Mutational analysis of a nanobody against a bacterial YdhG-like protein

The target is a bacterial YdhG-like domain-containing protein, possibly represented here by a single domain.

Target sequence: MGRSRNTTDWTDASVDDFIAGQPSEKVRADSRALIELMSRITGEAPRMWGPTIVGFGSYHYRYASGREGDAPLAAFSPRRPELVIYVTPEALDAETMAGLGKHRATKACVYVKQLDDVNLDVLATLVERSISVAESTYPQDRS

Starting nanobody: QVQLVESGGGLVQPGRSLRLSCAASGYTGTIGKMAWYRQAPGKQRELVASIFLSGLTNYADSVKGRFTISRDNGKNTVYLQMNSLKPEDTAVYYCNVGFTSYWGQGTQVTVSS

Computed backbone of the complex, before any changes:
Amino acid sequence: MGRSRNTTDWTDASVDDFIAGQPSEKVRADSRALIELMSRITGEAPRMWGPTIVGFGSYHYRYASGREGDAPLAAFSPRRPELVIYVTPEALDAETMAGLGKHRATKACVYVKQLDDVNLDVLATLVERSISVAESTYPQDRS
Amino acid sequence: QVQLVESGGGLVQPGRSLRLSCAASGYTGTIGKMAWYRQAPGKQRELVASIFLSGLTNYADSVKGRFTISRDNGKNTVYLQMNSLKPEDTAVYYCNVGFTSYWGQGTQVTVSS
Repeated sequence: MGRSRNTTDWTDASVDDFIAGQPSEKVRADSRALIELMSRITGEAPRMWGPTIVGFGSYHYRYASGREGDAPLAAFSPRRPELVIYVTPEALDAETMAGLGKHRATKACVYVKQLDDVNLDVLATLVERSISVAESTYPQDRS
Repeated sequence: QVQLVESGGGLVQPGRSLRLSCAASGYTGTIGKMAWYRQAPGKQRELVASIFLSGLTNYADSVKGRFTISRDNGKNTVYLQMNSLKPEDTAVYYCNVGFTSYWGQGTQVTVSS
């Protein structure tokens, strides 16, 4: 989404090494589960987006101001004490969020302490809706 | 390697229907998103419809109410039911899985008198 303003980009850093470096086994296991989920939804392998975000796929955005850039279609970051799931703000509908389980949310982020606290099917739907919003807002040329 | 085989195109008169299908093979596991795109001569390829594993669908405004996307998860196959076809729907139709840049040869749909 638009959280990556203009300097964050894909890196060659190892996702496996980044996850292995997380301090707890629960965070590492939850991160691997998010990788499986987001890879399945996007059909993309995980790649590091900047130093701390694991991203999947790419879309190009162009704001009314003329600013443009690329962002992952789906992304998360293990940030102690929580996992951050990045979503488009329009994907945060009340019914979906009521079914998600224990979380907190800001404009473009959903924070969960651990995946055991959430319904993974609802989380998958949230990620799907976020991608659909991005595609509807920014139609892509996939030549 | 992922392979996509589109079928079901043809030449039809305006107002008629066609059903496209696309089988995906070589894909490990369940495909999360399947989609149809189309490309008319001289134009960029555009999204027509998409469907996620959850059943969530999206449609281009130009086809809403006329086209229906569906999928068979057991066969990794996506379908596009195209009703009330118009000359503007003339294009090569491609399926896509995930957000990959892999494209098959597509299937031609021509709507003309």

The site on the target comprises helical residues R40 to T42, the adjoining G43 and E44, L73 on a strand, a helical face running from E128 to S136, and the tail from Q140 to S143. All structures and binding effects described here are computed, and none is measured. Numbering is sequential along each chain and follows no antibody scheme. Mutations are always in the binder, and each mutant is made from and compared with the current lead, initially the starting nanobody.

The first mutant is T30→P/F52→L/T100→G. Binder F52, in CDR2, packs against target I41, E128 and I131, while T30 in CDR1 has no stable contact and T100 in CDR3 grazes target E44. These mutations are predicted to make the nanobody bind much worse. No reliable binding pose emerges. Loss of the aromatic ring may be responsible, but proline and glycine can also alter loop shape.

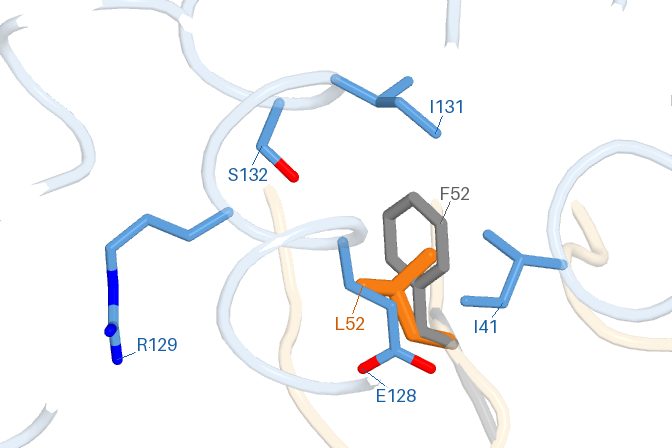
F52→L overlaid on the lead's pose near target I41, E128 and I131, with the old side chain gray, the new one orange and target residues blue. Each close-up shows one of several predicted models, with close polar atoms joined by dashes; the discussion ignores those that don't recur across predictions.

In G32→I/L56→Y/G98→N, the two glycines lie lightly against the target, G32 of CDR1 at R40 and I41 and G98 of CDR3 at T42 and G43. Binder L56, in CDR2, rests on target E128 and R129. Predicted binding is greatly diminished, and the model cannot place the nanobody with confidence. All three replacements add bulk, so crowding is a plausible cause.

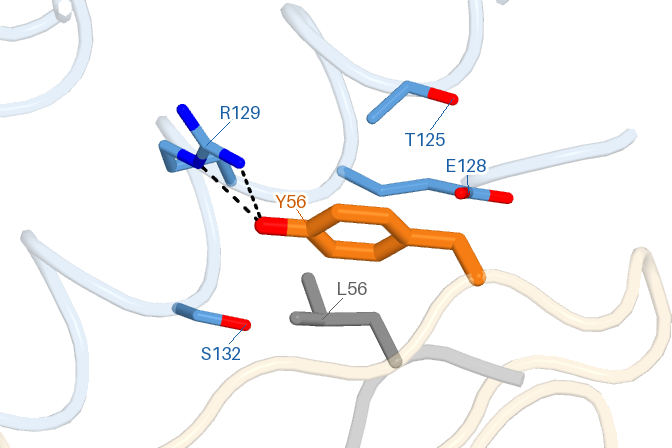
L56→Y beside target T125, E128, R129 and S132.

F52→G alone removes the side chain that covers target I41, E128 and I131. This variant is predicted to bind far less strongly. It has no dependable pose, which suggests that burying the two target isoleucines is central to the interface.

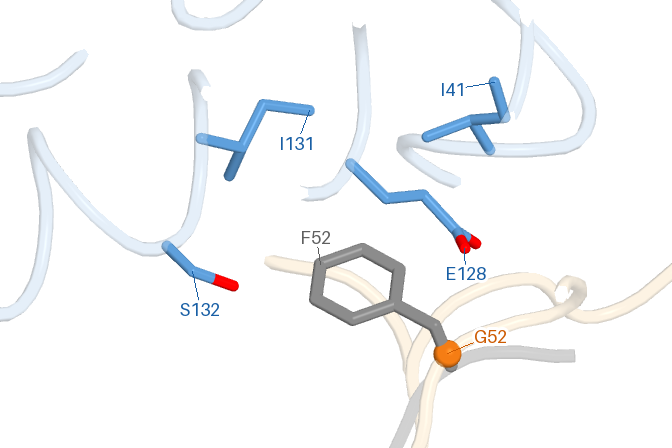
F52→G with target I41, E128, I131 and S132.

F52→L, now by itself, presents an aliphatic side chain to the same patch. The mutation is expected to weaken binding severely, again leaving the pose uncertain. It is therefore sufficient to account for the first mutant's result, and hydrophobicity alone appears inadequate here.

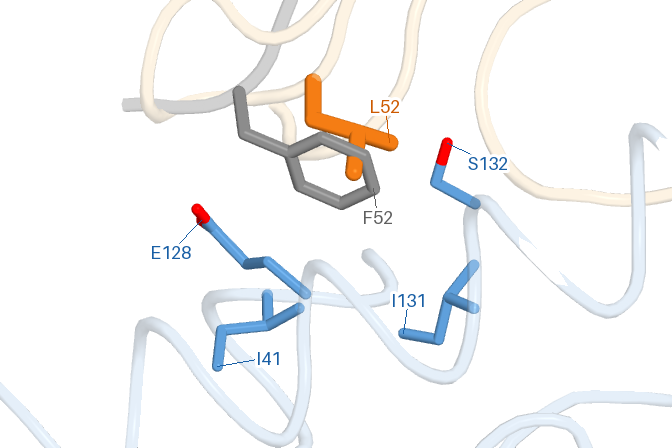
F52→L next to target I41, E128, I131 and S132.

F52→I replaces the ring on target I41, E128 and I131 with a β-branched side chain. Modelled binding falls sharply, and no convincing complex forms. The three single mutants together suggest that the patch needs the reach and flat surface of phenylalanine.

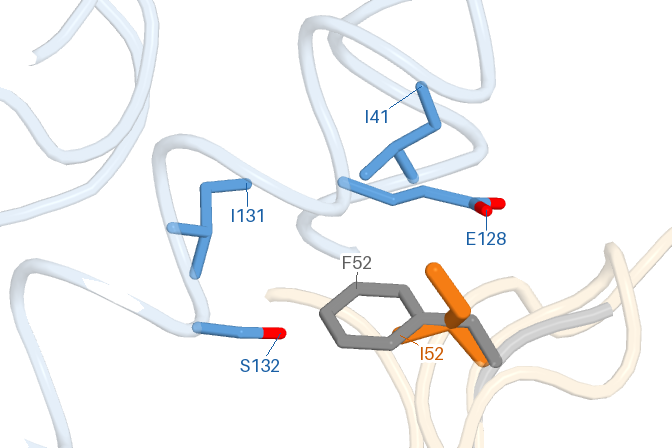
F52→I superimposed on the lead's pose, with target I41, E128, I131 and S132.

K33→S/N58→F/T100→S alters all three CDRs. Binder K33 forms a salt bridge with target E135, N58 packs against target S132, and T100 brushes target E44. The variant is expected to bind much less strongly, and its position on the target is unresolved. Serine cannot supply the charge pair with E135, and phenylalanine may be too bulky beside S132, although neither effect is isolated.

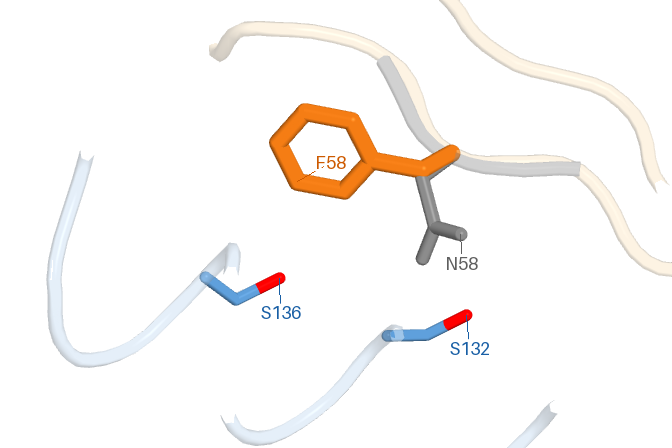
N58→F overlaid on the lead's pose near target S132 and S136.

F52→I/L53→Q/S54→W changes consecutive CDR2 residues. Besides the packing of F52, these provide a glancing contact from L53 and a hydrogen bond from S54, both to target E128. The mutations are predicted to make binding much worse, with no trustworthy pose. Because F52→I does this alone, little can be inferred about the other two.

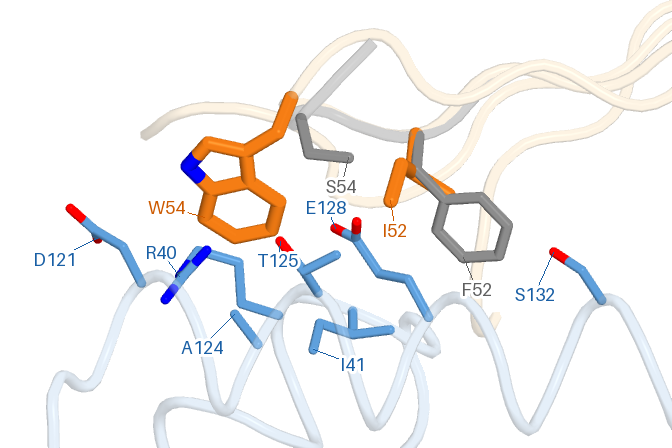
F52→I/S54→W superimposed on the lead's pose, with target I41, A124, T125 and E128.

G32→M/G98→A/F99→R combines the two lightly contacting glycines with a central CDR3 residue. Binder F99 packs against target T42, L73, I131, E135 and R142, and its backbone hydrogen-bonds to R142. Computed binding is greatly diminished, and no binding mode is well defined. Arginine probably suits the nonpolar L73 and I131 poorly and may be repelled by R142, though the glycine replacements could also contribute.

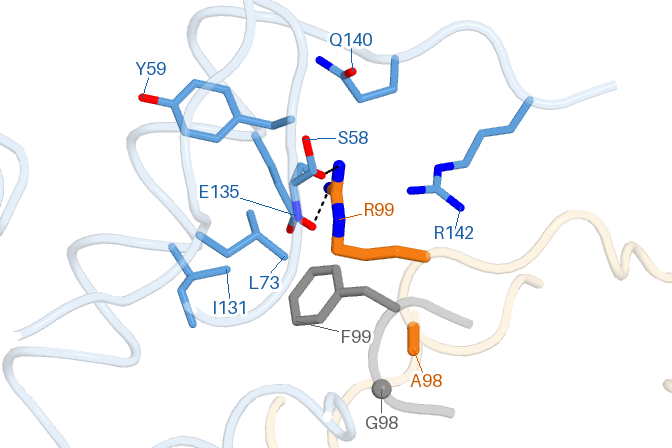
G98→A/F99→R among target L73, I131, E135 and R142.

F52→M/N58→G/F99→T replaces both interface phenylalanines, which cover target I41, L73 and I131 between them, along with the asparagine on target S132. This variant is predicted to bind far less strongly. The model finds no reliable arrangement, consistent with a loss of nonpolar packing in two places at once.

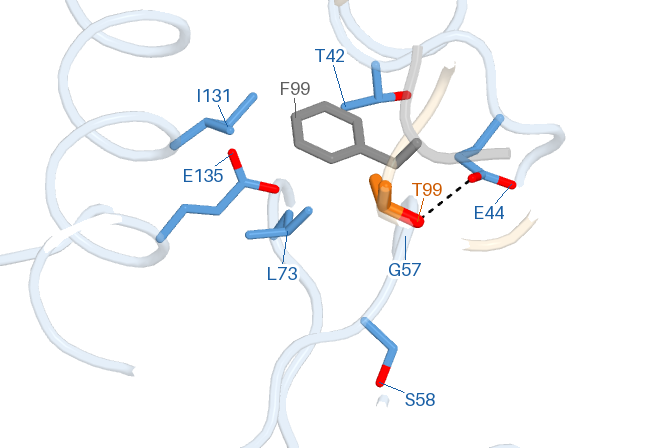
F99→T with target T42, E44, L73 and I131.

T100→E places an acid at a CDR3 position that only skims target E44. The mutation is predicted to make the nanobody bind better, and this mutant becomes the current lead. Binder E100 forms a salt bridge with target R142. The gain likely comes from turning a nearly idle position into a charge partner for the target's tail.

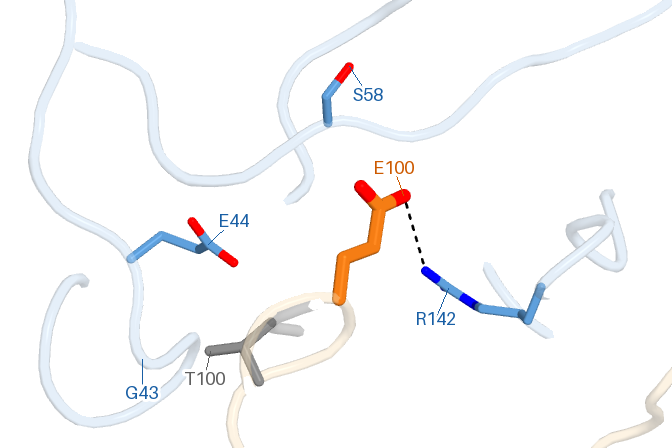
T100→E near target G43, E44 and R142.

The next mutant is F52→T/L56→V/F99→Y. In the current lead, F52 retains its patch, L56 rests on target E128, and F99 packs against target T42, L73, I131 and E135. Predicted binding drops steeply, without a credible pose. Losing the F52 ring is the likeliest cause, so the tyrosine and valine cannot be judged separately.

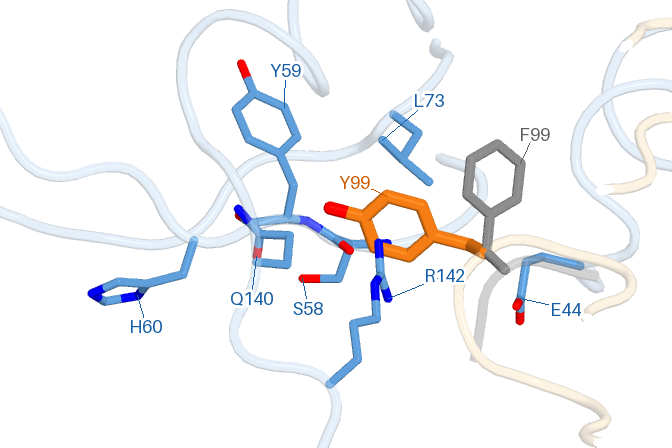
F99→Y overlaid on the lead's pose near target E44, L73, Q140 and R142.

T30→I/F99→I/E100→T changes the threonine that now rests on target R40, the phenylalanine on target T42, L73, I131 and E135, and the glutamate paired with target R142. The variant is expected to bind far more strongly and becomes the current lead. Binder I30 keeps the contact with R40. I99 packs against target T42, E44 and L73, forms a main-chain to main-chain hydrogen bond with T42, and bonds through its backbone to E44. T100 gives up the salt bridge but packs on R142 and also bonds to E44 through its backbone, while framework R45 gains a backbone hydrogen bond with target S143.

The smaller, β-branched I99 may let CDR3 settle against the target's T42 to E44 segment. Since position 100 simply returns to its starting residue, the advance over the starting nanobody belongs to the two isoleucines, whose individual shares are unknown.

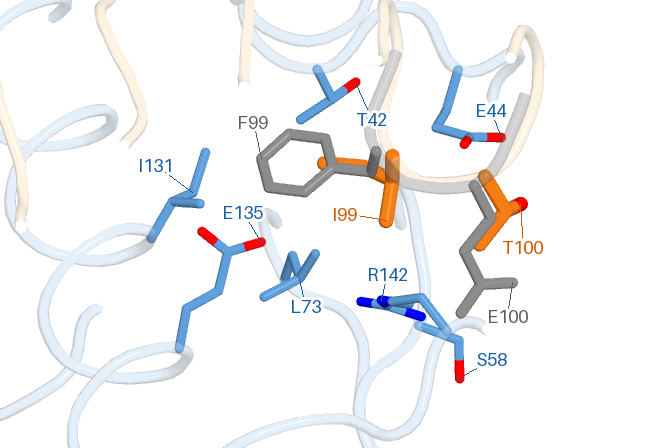
F99→I/E100→T with target T42, E44, L73 and R142.

In L53→F/G98→Q/I99→M, binder L53 originally grazes target R40 and E128, G98 grazes target T42 and G43, and I99 holds the packing and backbone bonds just described. These mutations are expected to make binding much worse. F53 finds no stable partner, while Q98 hydrogen-bonds to the backbone of R40 and packs on G43. M99 lies against target L73, E135 and R142, with a backbone bond to R142, but lacks the bonds to T42 and E44. Framework Q44 also loses its packing on target D141, as does R45 on target R142 and S143. The new contacts apparently cannot offset a shifted CDR3 and a looser hold on the tail.

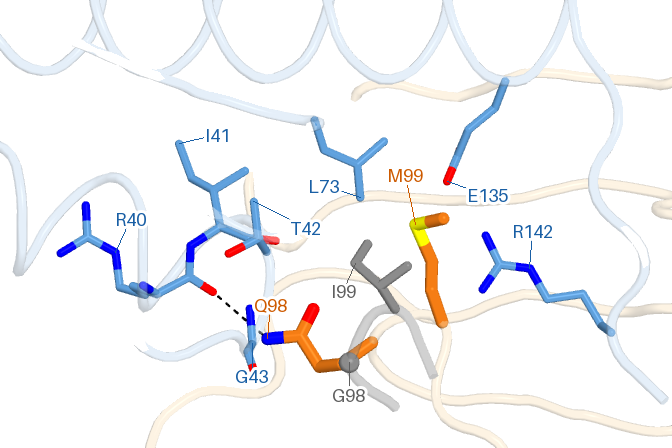
G98→Q/I99→M among target R40, T42, G43, L73 and R142.

S54→G/N58→L/I99→G acts on CDR2 and CDR3. Binder S54 hydrogen-bonds to target E128, N58 packs on target S132 and hydrogen-bonds to S136, and I99 sits against target T42, E44 and L73. Modelled binding is greatly diminished, and the pose becomes uncertain. The replacements can neither make the CDR2 side-chain hydrogen bonds nor cover L73, and any of these losses could matter.

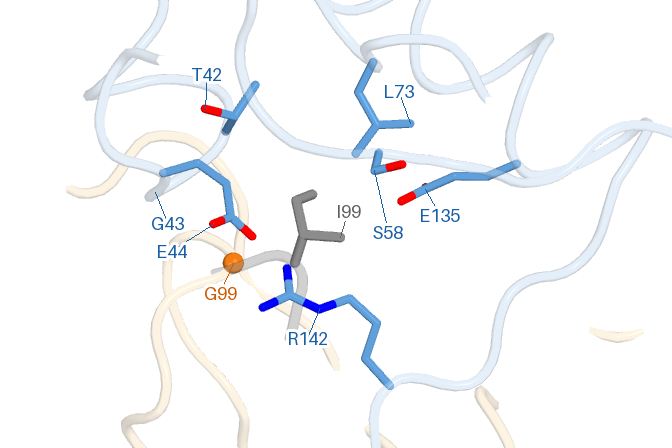
I99→G with target T42, G43, E44 and L73.

K33→R/L56→E/T100→D changes the lysine paired with target E135, the leucine on target E128 and R129, and the threonine contacting target E44 and R142. This variant is predicted to bind more strongly and becomes the current lead. Binder R33 preserves the salt bridge with E135, and D100 keeps both the backbone bond to E44 and the packing on R142. E56 no longer packs on E128 but rests on R129 and forms a salt bridge with it, while binder S101 gains a hydrogen bond to E44. The added charge pair is an attractive explanation, although no mutant isolates it.

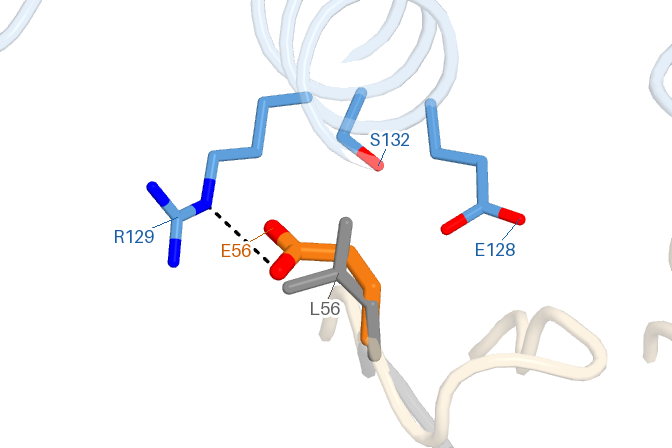
L56→E beside target E128, R129 and S132.

N58→M/I99→Y/S101→K replaces the asparagine on target S132 and S136, the isoleucine on target T42, E44 and L73, and the serine bonded to target E44. The mutations are predicted to make the nanobody bind much worse, and no dependable pose remains. Tyrosine may be too large for the close approach of CDR3, and methionine is a poor hydrogen-bond partner for S136, but the causes cannot be separated.

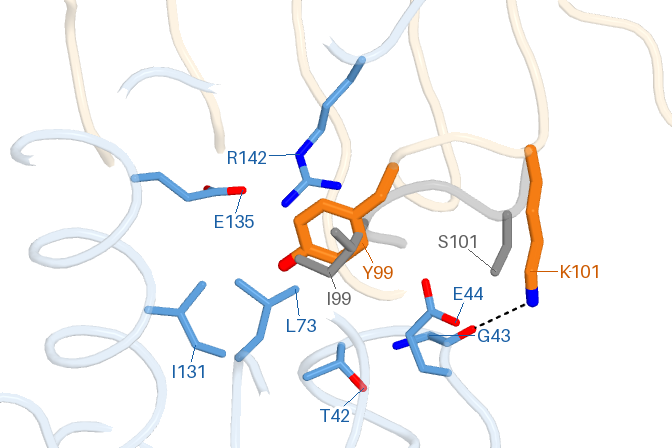
I99→Y/S101→K near target T42, E44, L73 and R142.

The best design overall carries T30→I/K33→R/L56→E/F99→I/T100→D relative to the starting nanobody. It has a confidently modelled interface and is predicted to bind far better than the start.

Final nanobody: QVQLVESGGGLVQPGRSLRLSCAASGYTGIIGRMAWYRQAPGKQRELVASIFLSGETNYADSVKGRFTISRDNGKNTVYLQMNSLKPEDTAVYYCNVGIDSYWGQGTQVTVSS

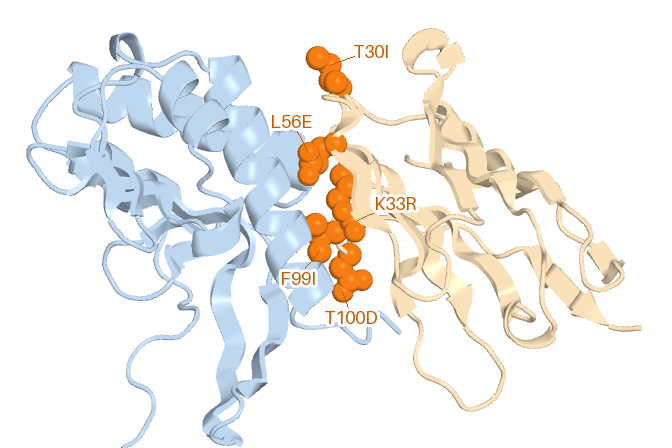
The final complex, with the target pale blue, the binder pale orange and side chains that differ from the start as orange spheres.

The predictions favor a binder with two nonpolar anchors: phenylalanine at position 52 over target I41 and I131, and isoleucine at 99 against target T42 and L73, with the CDR3 backbone bonded to T42 and E44. The preference at 52 is supported by single mutants, whereas I99 is introduced together with I30, which rests on target R40.

Around these anchors, the models favor complementary polar groups: a basic residue at 33 for target E135, glutamate at 56 for R129, and small hydrogen-bonding side chains at 54, 58 and 101 for E128, S136 and E44, respectively. Position 100 accepts threonine or an acid beside target R142, and framework Y37, Q44, R45 and W103 hold the target's tail. The clearest change to avoid is a smaller or aliphatic replacement for F52. Enlarging G32 or G98, making N58 nonpolar, and placing glycine, threonine, methionine, arginine or tyrosine at 99 also accompany weaker predicted binding, although only in combination with other mutations.